# Shaping a minibinder against a DUF4424 domain-containing protein

How can a small helical protein grip a surface made mostly of loops, where oily side chains lie among polar and charged ones? Covering the oily groups releases ordered water, but covering a polar group is costly unless it gains a new partner. This is the problem posed by a site on a DUF4424 domain-containing protein from an unclassified Limnohabitans.

Target sequence, possibly one domain of the full protein: MLCSLMVLLPTAQAFELQGEKTLVAETRDGQYTRIGRVEFTPAEKGQAKIRVHMDHAVMRDHFLSMREFKCLAAALEVTCHVPYPYANPATVSQDNWQWLDHHLLFLYKKPADFGAKLWNGIIFRWRMSPTGLEGLPQAVDLNLISAPPDKLDLPPYGQADSEPFAPDARWIRKLRIE

Starting 69-residue minibinder: GMTLDELREAVVEAFEVGNYLRAMQLEQKFPDYSDAELDRMQREVAAMGDPELADFVRLLIESFRRSQQ

All structures here are computed, and so is every verdict on whether binding rises, falls or holds steady; nothing is measured. Each candidate makes one swap in the template, the best design so far, and is compared with it.

## Gln25 to Ile

Q: What does swapping Gln25 to Ile do in the binder's second helix?

A: It is predicted to weaken binding. Gln25 rests against the target's Leu118 and hydrogen-bonds to its Asn143 and Ser146. Isoleucine's side chain cannot form such bonds, a possible cause, though the candidate has no reliable pose to confirm it. The starting design remains the template.

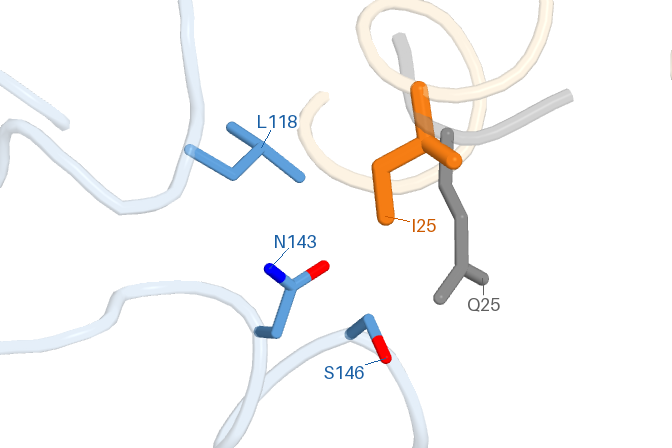
Gln25 to Ile near Leu118, Asn143 and Ser146, with the old side chain gray, the new one orange and target residues blue. Only one of the repeated predictions is pictured each time, with dashes for its possible hydrogen bonds; the discussion ignores those that don't recur across predictions.

## Leu21 to Tyr

Q: How does Leu21 to Tyr, in the same helix, fare?

A: The candidate is a poorer predicted binder and is dropped. Leu21 sits against a hydrophobic patch formed by the target's Val82, Leu142 and Ile145. Tyrosine's placement is uncertain, but its large ring and polar hydroxyl may both be awkward there.

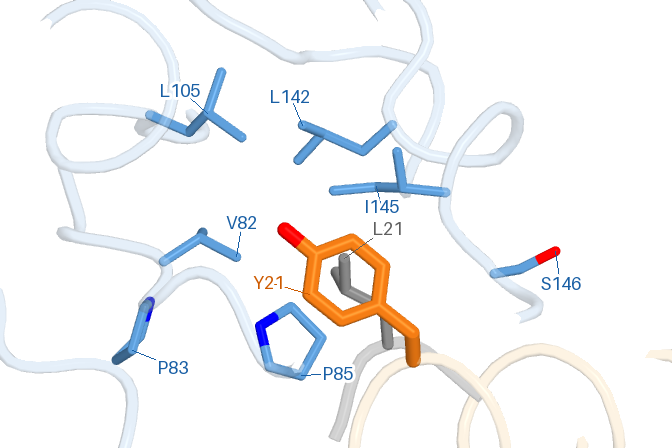
Leu21 to Tyr beside the target's Val82, Leu142 and Ile145.

## Asn19 to Tyr

Q: What about Asn19 to Tyr, in the loop before that helix?

A: Predicted binding weakens, so asparagine stays. Asn19 lies against the target's Pro85 and Tyr86, hydrogen-bonding to Tyr86 and the backbone of Ser146. The candidate cannot be positioned with confidence; tyrosine's hydroxyl probably reaches too far to replace the short amide.

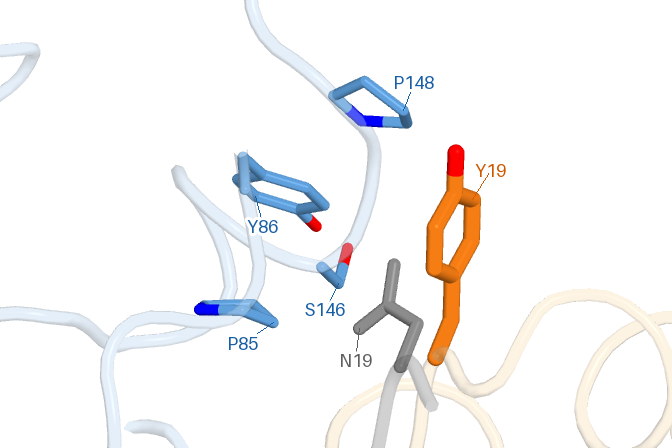
Asn19 to Tyr with the target's Pro85, Tyr86 and Ser146.

## Leu21 to Phe

Q: What follows from Leu21 to Phe?

A: This swap is predicted to weaken binding and is discarded. No dependable pose replaces leucine's fit against the target's Val82, Leu142 and Ile145. Phenylalanine lacks tyrosine's hydroxyl, so the rigid, bulky ring is the likely shared difficulty.

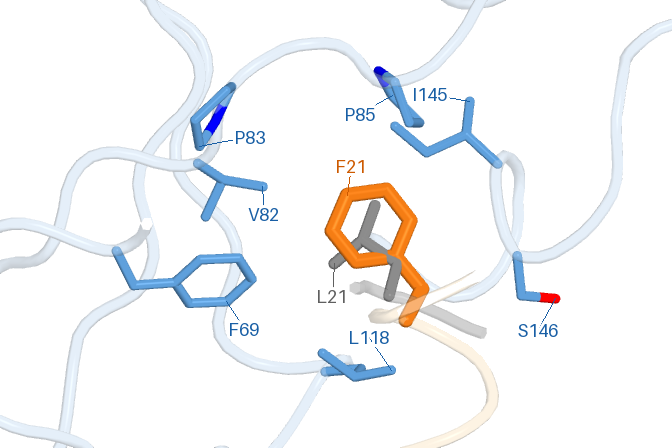
Leu21 to Phe among the target's Val82, Pro85 and Ile145.

## Leu21 to Gln

Q: And Leu21 to Gln?

A: The result is a much poorer predicted binder, with an unresolved pose. Glutamine is near leucine in size, but its amide would presumably give up water at the target's hydrophobic patch for little return. Leucine is kept.

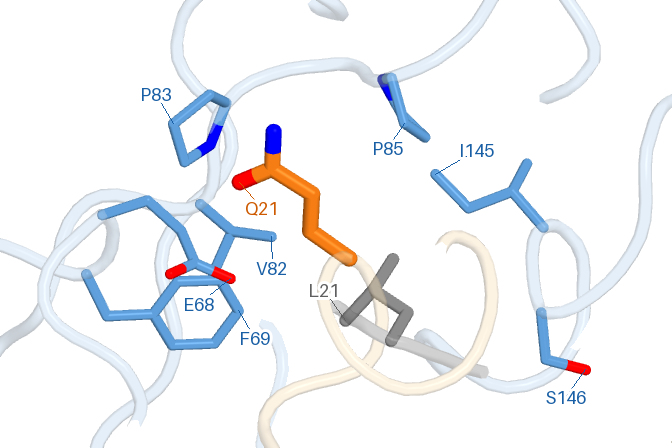
Leu21 to Gln near the target's Phe69, Val82 and Ile145.

## Arg66 to Glu

Q: What does Arg66 to Glu do in the binder's fourth helix?

A: Predicted binding is essentially unchanged. Arg66 leans on the target's Leu64 and Phe114, whereas glutamate makes no lasting contact. Those contacts seem to contribute little, and the template stands.

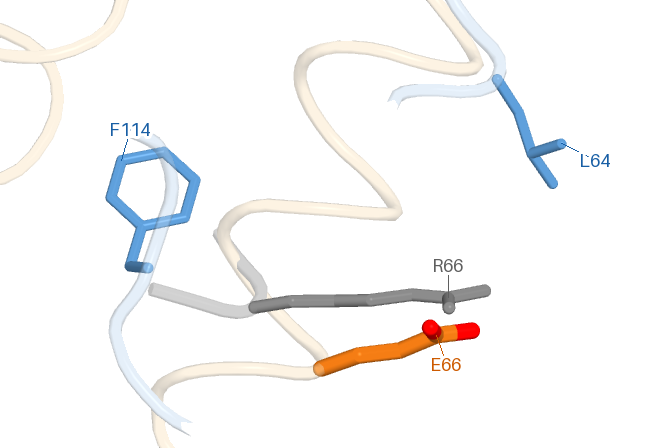
Arg66 to Glu beside the target's Leu64 and Phe114.

## Leu59 to Trp

Q: How does Leu59 to Trp, also in the fourth helix, compare?

A: It is predicted to weaken binding and is set aside. Leu59 sits against the target's Ser65. Tryptophan's double ring may crowd that loop, although the model is too uncertain to show this.

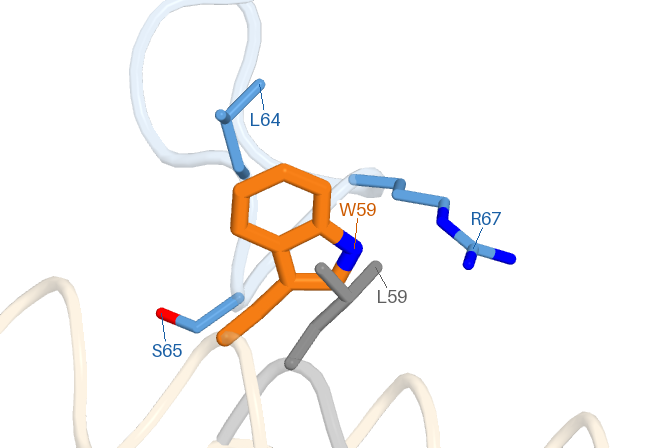
Leu59 to Trp with the target's Leu64, Ser65 and Arg67.

## Leu21 to Arg

Q: What happens with Leu21 to Arg?

A: The swap is predicted to weaken binding greatly, and leucine stays. No trustworthy pose emerges. Burying a charge against the target's Val82, Leu142 and Ile145 should be expensive, and together with glutamine this suggests that the patch dislikes polar side chains.

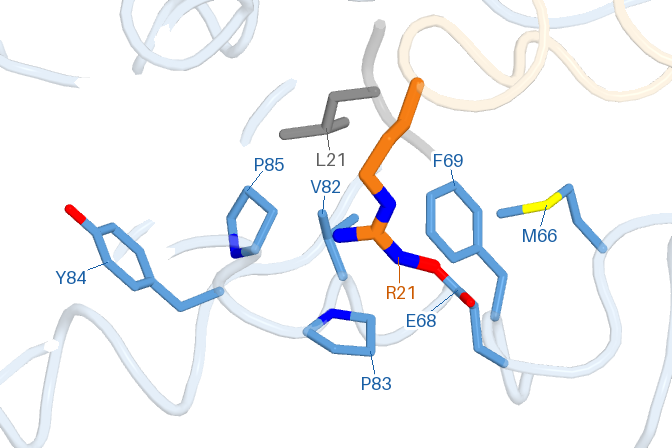
Leu21 to Arg near the target's Glu68, Phe69, Val82 and Pro85.

## Arg66 to Gln

Q: Where does Arg66 to Gln leave the design?

A: It is about as good a predicted binder as the template, which is retained. Glutamine only grazes the target's Leu64 and leaves Phe114, while binder Gln25 loses its hydrogen bond to target Ser146. With positive, negative and neutral residues faring alike, position 66 appears permissive.

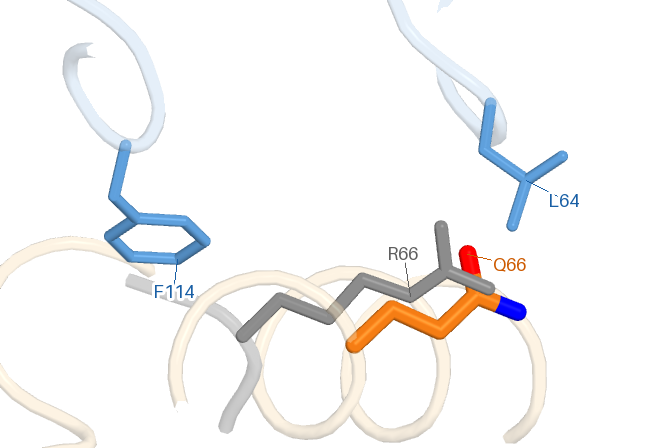
Arg66 to Gln beside the target's Leu64 and Phe114.

## Met24 to Leu

Q: What comes of Met24 to Leu, in the second helix?

A: It is predicted to strengthen binding greatly and becomes the template. Methionine touches the target's Met66, Phe69, Leu107, Ala116 and Leu118; leucine keeps Met66 and Leu118. Binder Gln28 gains a hydrogen bond to target Asn143 as Gln25 loses its own, and binder Tyr20 loses its bond to target Glu68.

These contacts do not explain the gain. Perhaps leucine, with less flexibility to surrender, settles more readily into this oily cluster.

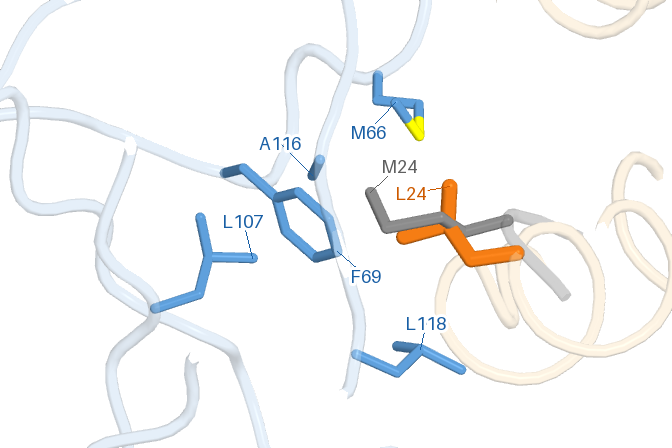
Met24 to Leu among the target's Met66, Phe69, Leu107, Ala116 and Leu118.

## Leu59 to Met

Q: With Leu24 in place, what does Leu59 to Met do?

A: The swap is predicted to leave binding much as it is, and is not adopted. In this template Leu59 meets the target's Leu64, Ser65 and Phe114; methionine retains Leu64 and Phe114. A flexible hydrophobic chain apparently fits where tryptophan's bulk is unwelcome.

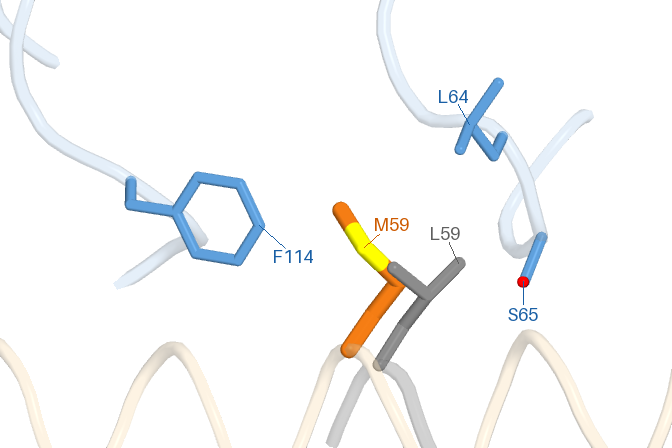
Leu59 to Met with the target's Leu64, Ser65 and Phe114.

## Leu24 to Val

Q: What is the effect of Leu24 to Val?

A: This is a far poorer predicted binder, so Leu24 stays. Leucine reaches the target's Met66 and Leu118, while the valine candidate has no convincing pose. Valine may be too short to fill the space, and it also favors helices less than leucine or methionine does.

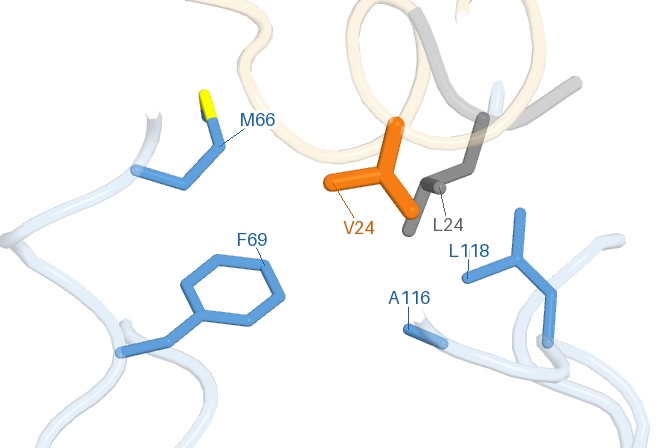
Leu24 to Val near the target's Met66, Phe69, Ala116 and Leu118.

## Phe56 to Arg

Q: How does Phe56 to Arg, in the fourth helix, turn out?

A: It is a better predicted binder and takes over as the template. Phenylalanine simply rests on the target's Ser65. Arginine keeps that contact, hydrogen-bonds to the Ser65 backbone and forms a salt bridge with target Glu68, while binder Tyr20 regains its bond to Glu68. These pairings plausibly outweigh repulsion from the target's nearby Arg67.

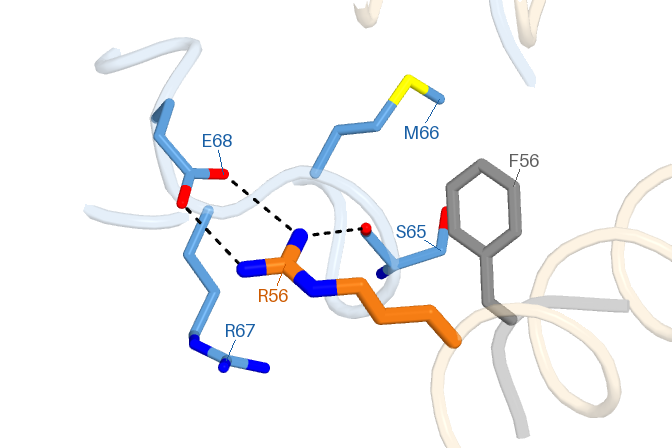
Phe56 to Arg beside the target's Ser65, Arg67 and Glu68.

## Arg56 to Glu

Q: What if the charge is reversed, Arg56 to Glu?

A: Binding is predicted to weaken, and arginine is retained. Glutamate merely brushes the target's Ser65, without the backbone hydrogen bond or the bridge to Glu68. Removing the like-charge pairing with target Arg67 seems not to compensate.

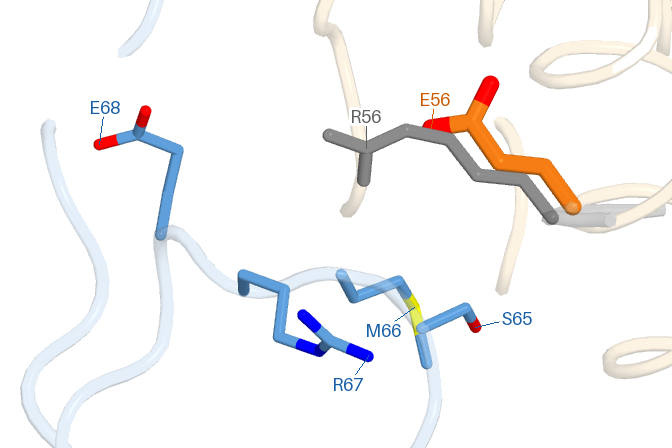
Arg56 to Glu beside the target's Ser65, Arg67 and Glu68.

## Leu21 to Ile

Q: What does Leu21 to Ile bring?

A: The swap is predicted to strengthen binding and joins the template. Here leucine touches the target's Val82, Pro85, Leu118, Leu142 and Ile145. Isoleucine trades Leu142 for Ser146, and binder Gln28 comes to rest on target Trp119. The two side chains match in size and are both nonpolar, so the gain probably reflects shape.

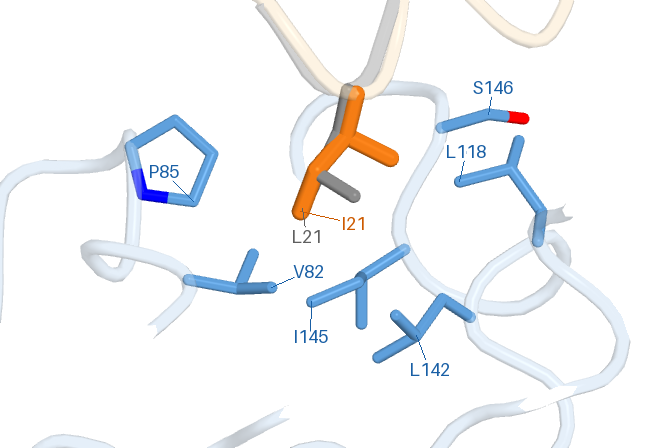
Leu21 to Ile among the target's Val82, Pro85, Leu118, Leu142, Ile145 and Ser146.

## Asn19 to His

Q: How does Asn19 to His compare?

A: It makes a much poorer predicted binder and is dropped. Asn19 still nestles against the target's Pro85 and Tyr86, hydrogen-bonding to the latter; with histidine the binder's placement is doubtful. Histidine can also form hydrogen bonds, so, as with tyrosine, the ring's size or geometry is the suspected obstacle.

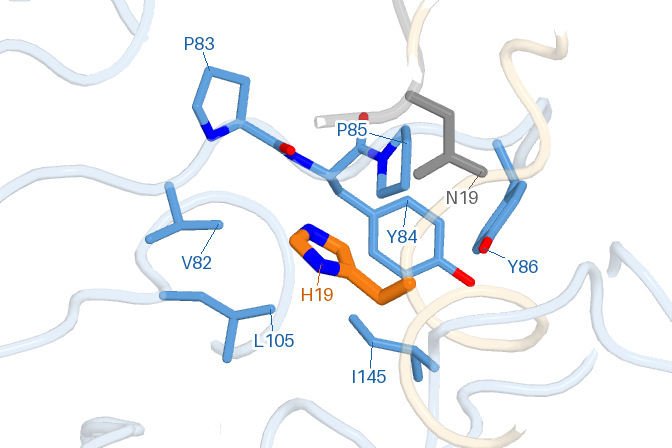
Asn19 to His, with the variant overlaid on the earlier design's pose, near the target's Pro85 and Tyr86.

## Arg56 to Asn

Q: What results from Arg56 to Asn?

A: Predicted binding weakens sharply, so Arg56 remains. Asparagine scarcely reaches the target's Ser65 and has neither the backbone bond nor the Glu68 bridge. The losses spread along the helix: binder Glu52 parts from target Arg67, and binder Ser67 from target Phe114. Binder Ser63 exchanges its bond to the target's Gly115 backbone for contact with Phe114.

Charge alone cannot explain a neutral residue costing so much when glutamate costs less. Asparagine's short reach and low helix preference may contribute.

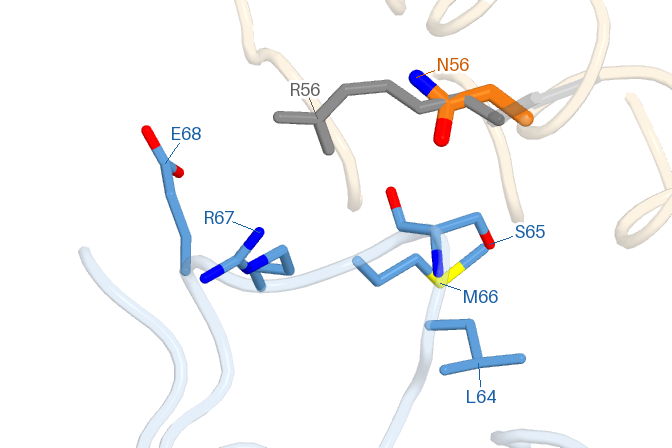
Arg56 to Asn near the target's Ser65, Arg67 and Glu68.

## Glu52 to Met

Q: What does Glu52 to Met, in the same helix, change?

A: It is predicted to preserve binding at about the same level, and the template is kept. Glutamate's salt bridge with target Arg67 disappears, and methionine finds no stable partner. Binder Arg56 also no longer sits close to Arg67, so reduced repulsion may offset the loss.

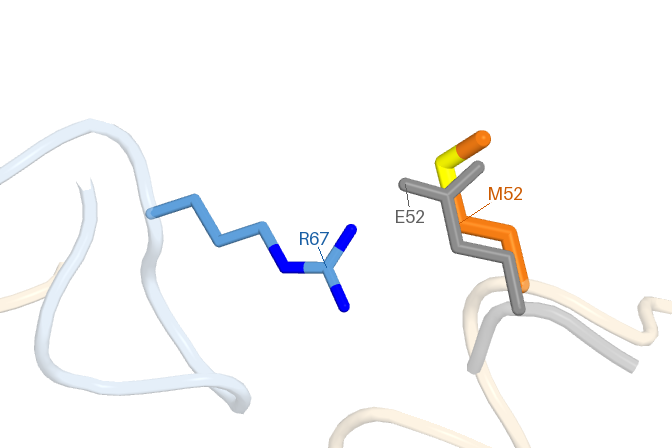
Glu52 to Met beside the target's Arg67.

## The resulting design

The best design overall carries Met24 to Leu, Phe56 to Arg and Leu21 to Ile. It is a far better predicted binder than the starting design, and its interface is modelled with confidence.

Final sequence: GMTLDELREAVVEAFEVGNYIRALQLEQKFPDYSDAELDRMQREVAAMGDPELADRVRLLIESFRRSQQ

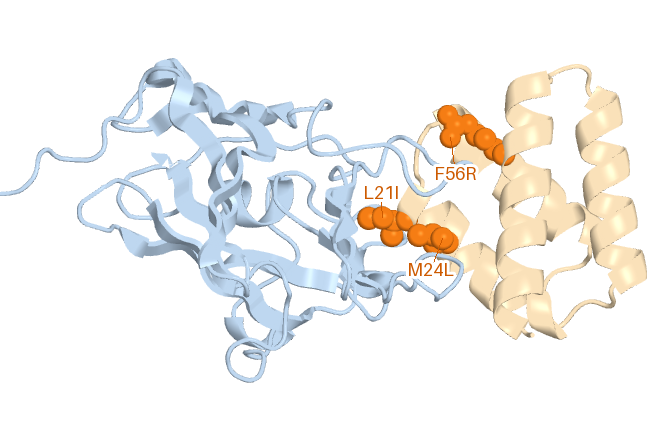
The whole final complex, with the target pale blue, the binder pale orange and side chains that differ from the start as orange spheres.

## What this target wants from a binder

The predictions favor medium-sized, branched hydrophobic side chains on the binder's second helix. Ile21 suits the patch around the target's Val82, Pro85 and Ile145, while Leu24 meets the target's Met66, Phe69, Ala116 and Leu118 in the final model. Rings and polar or charged groups are disfavored at position 21, as is the shorter valine at 24.

Around this core, the predictions favor well-placed polar groups. Binder Asn19, bonded to target Tyr86, is preferred over tyrosine or histidine, and Gln25 over isoleucine. Binder position 56 does best with a long, positive arginine that reaches the target's Ser65 backbone and Glu68; phenylalanine, glutamate and especially asparagine are to be avoided in its place. Binder Tyr20 and Gln28 hydrogen-bond to target Glu68 and Asn143 respectively, though neither is tested by a swap.

Elsewhere on the fourth helix, the predictions allow more freedom. Position 59 accepts leucine or methionine but disfavors tryptophan, and positions 52 and 66 tolerate the swaps tried even when their target contacts are lost.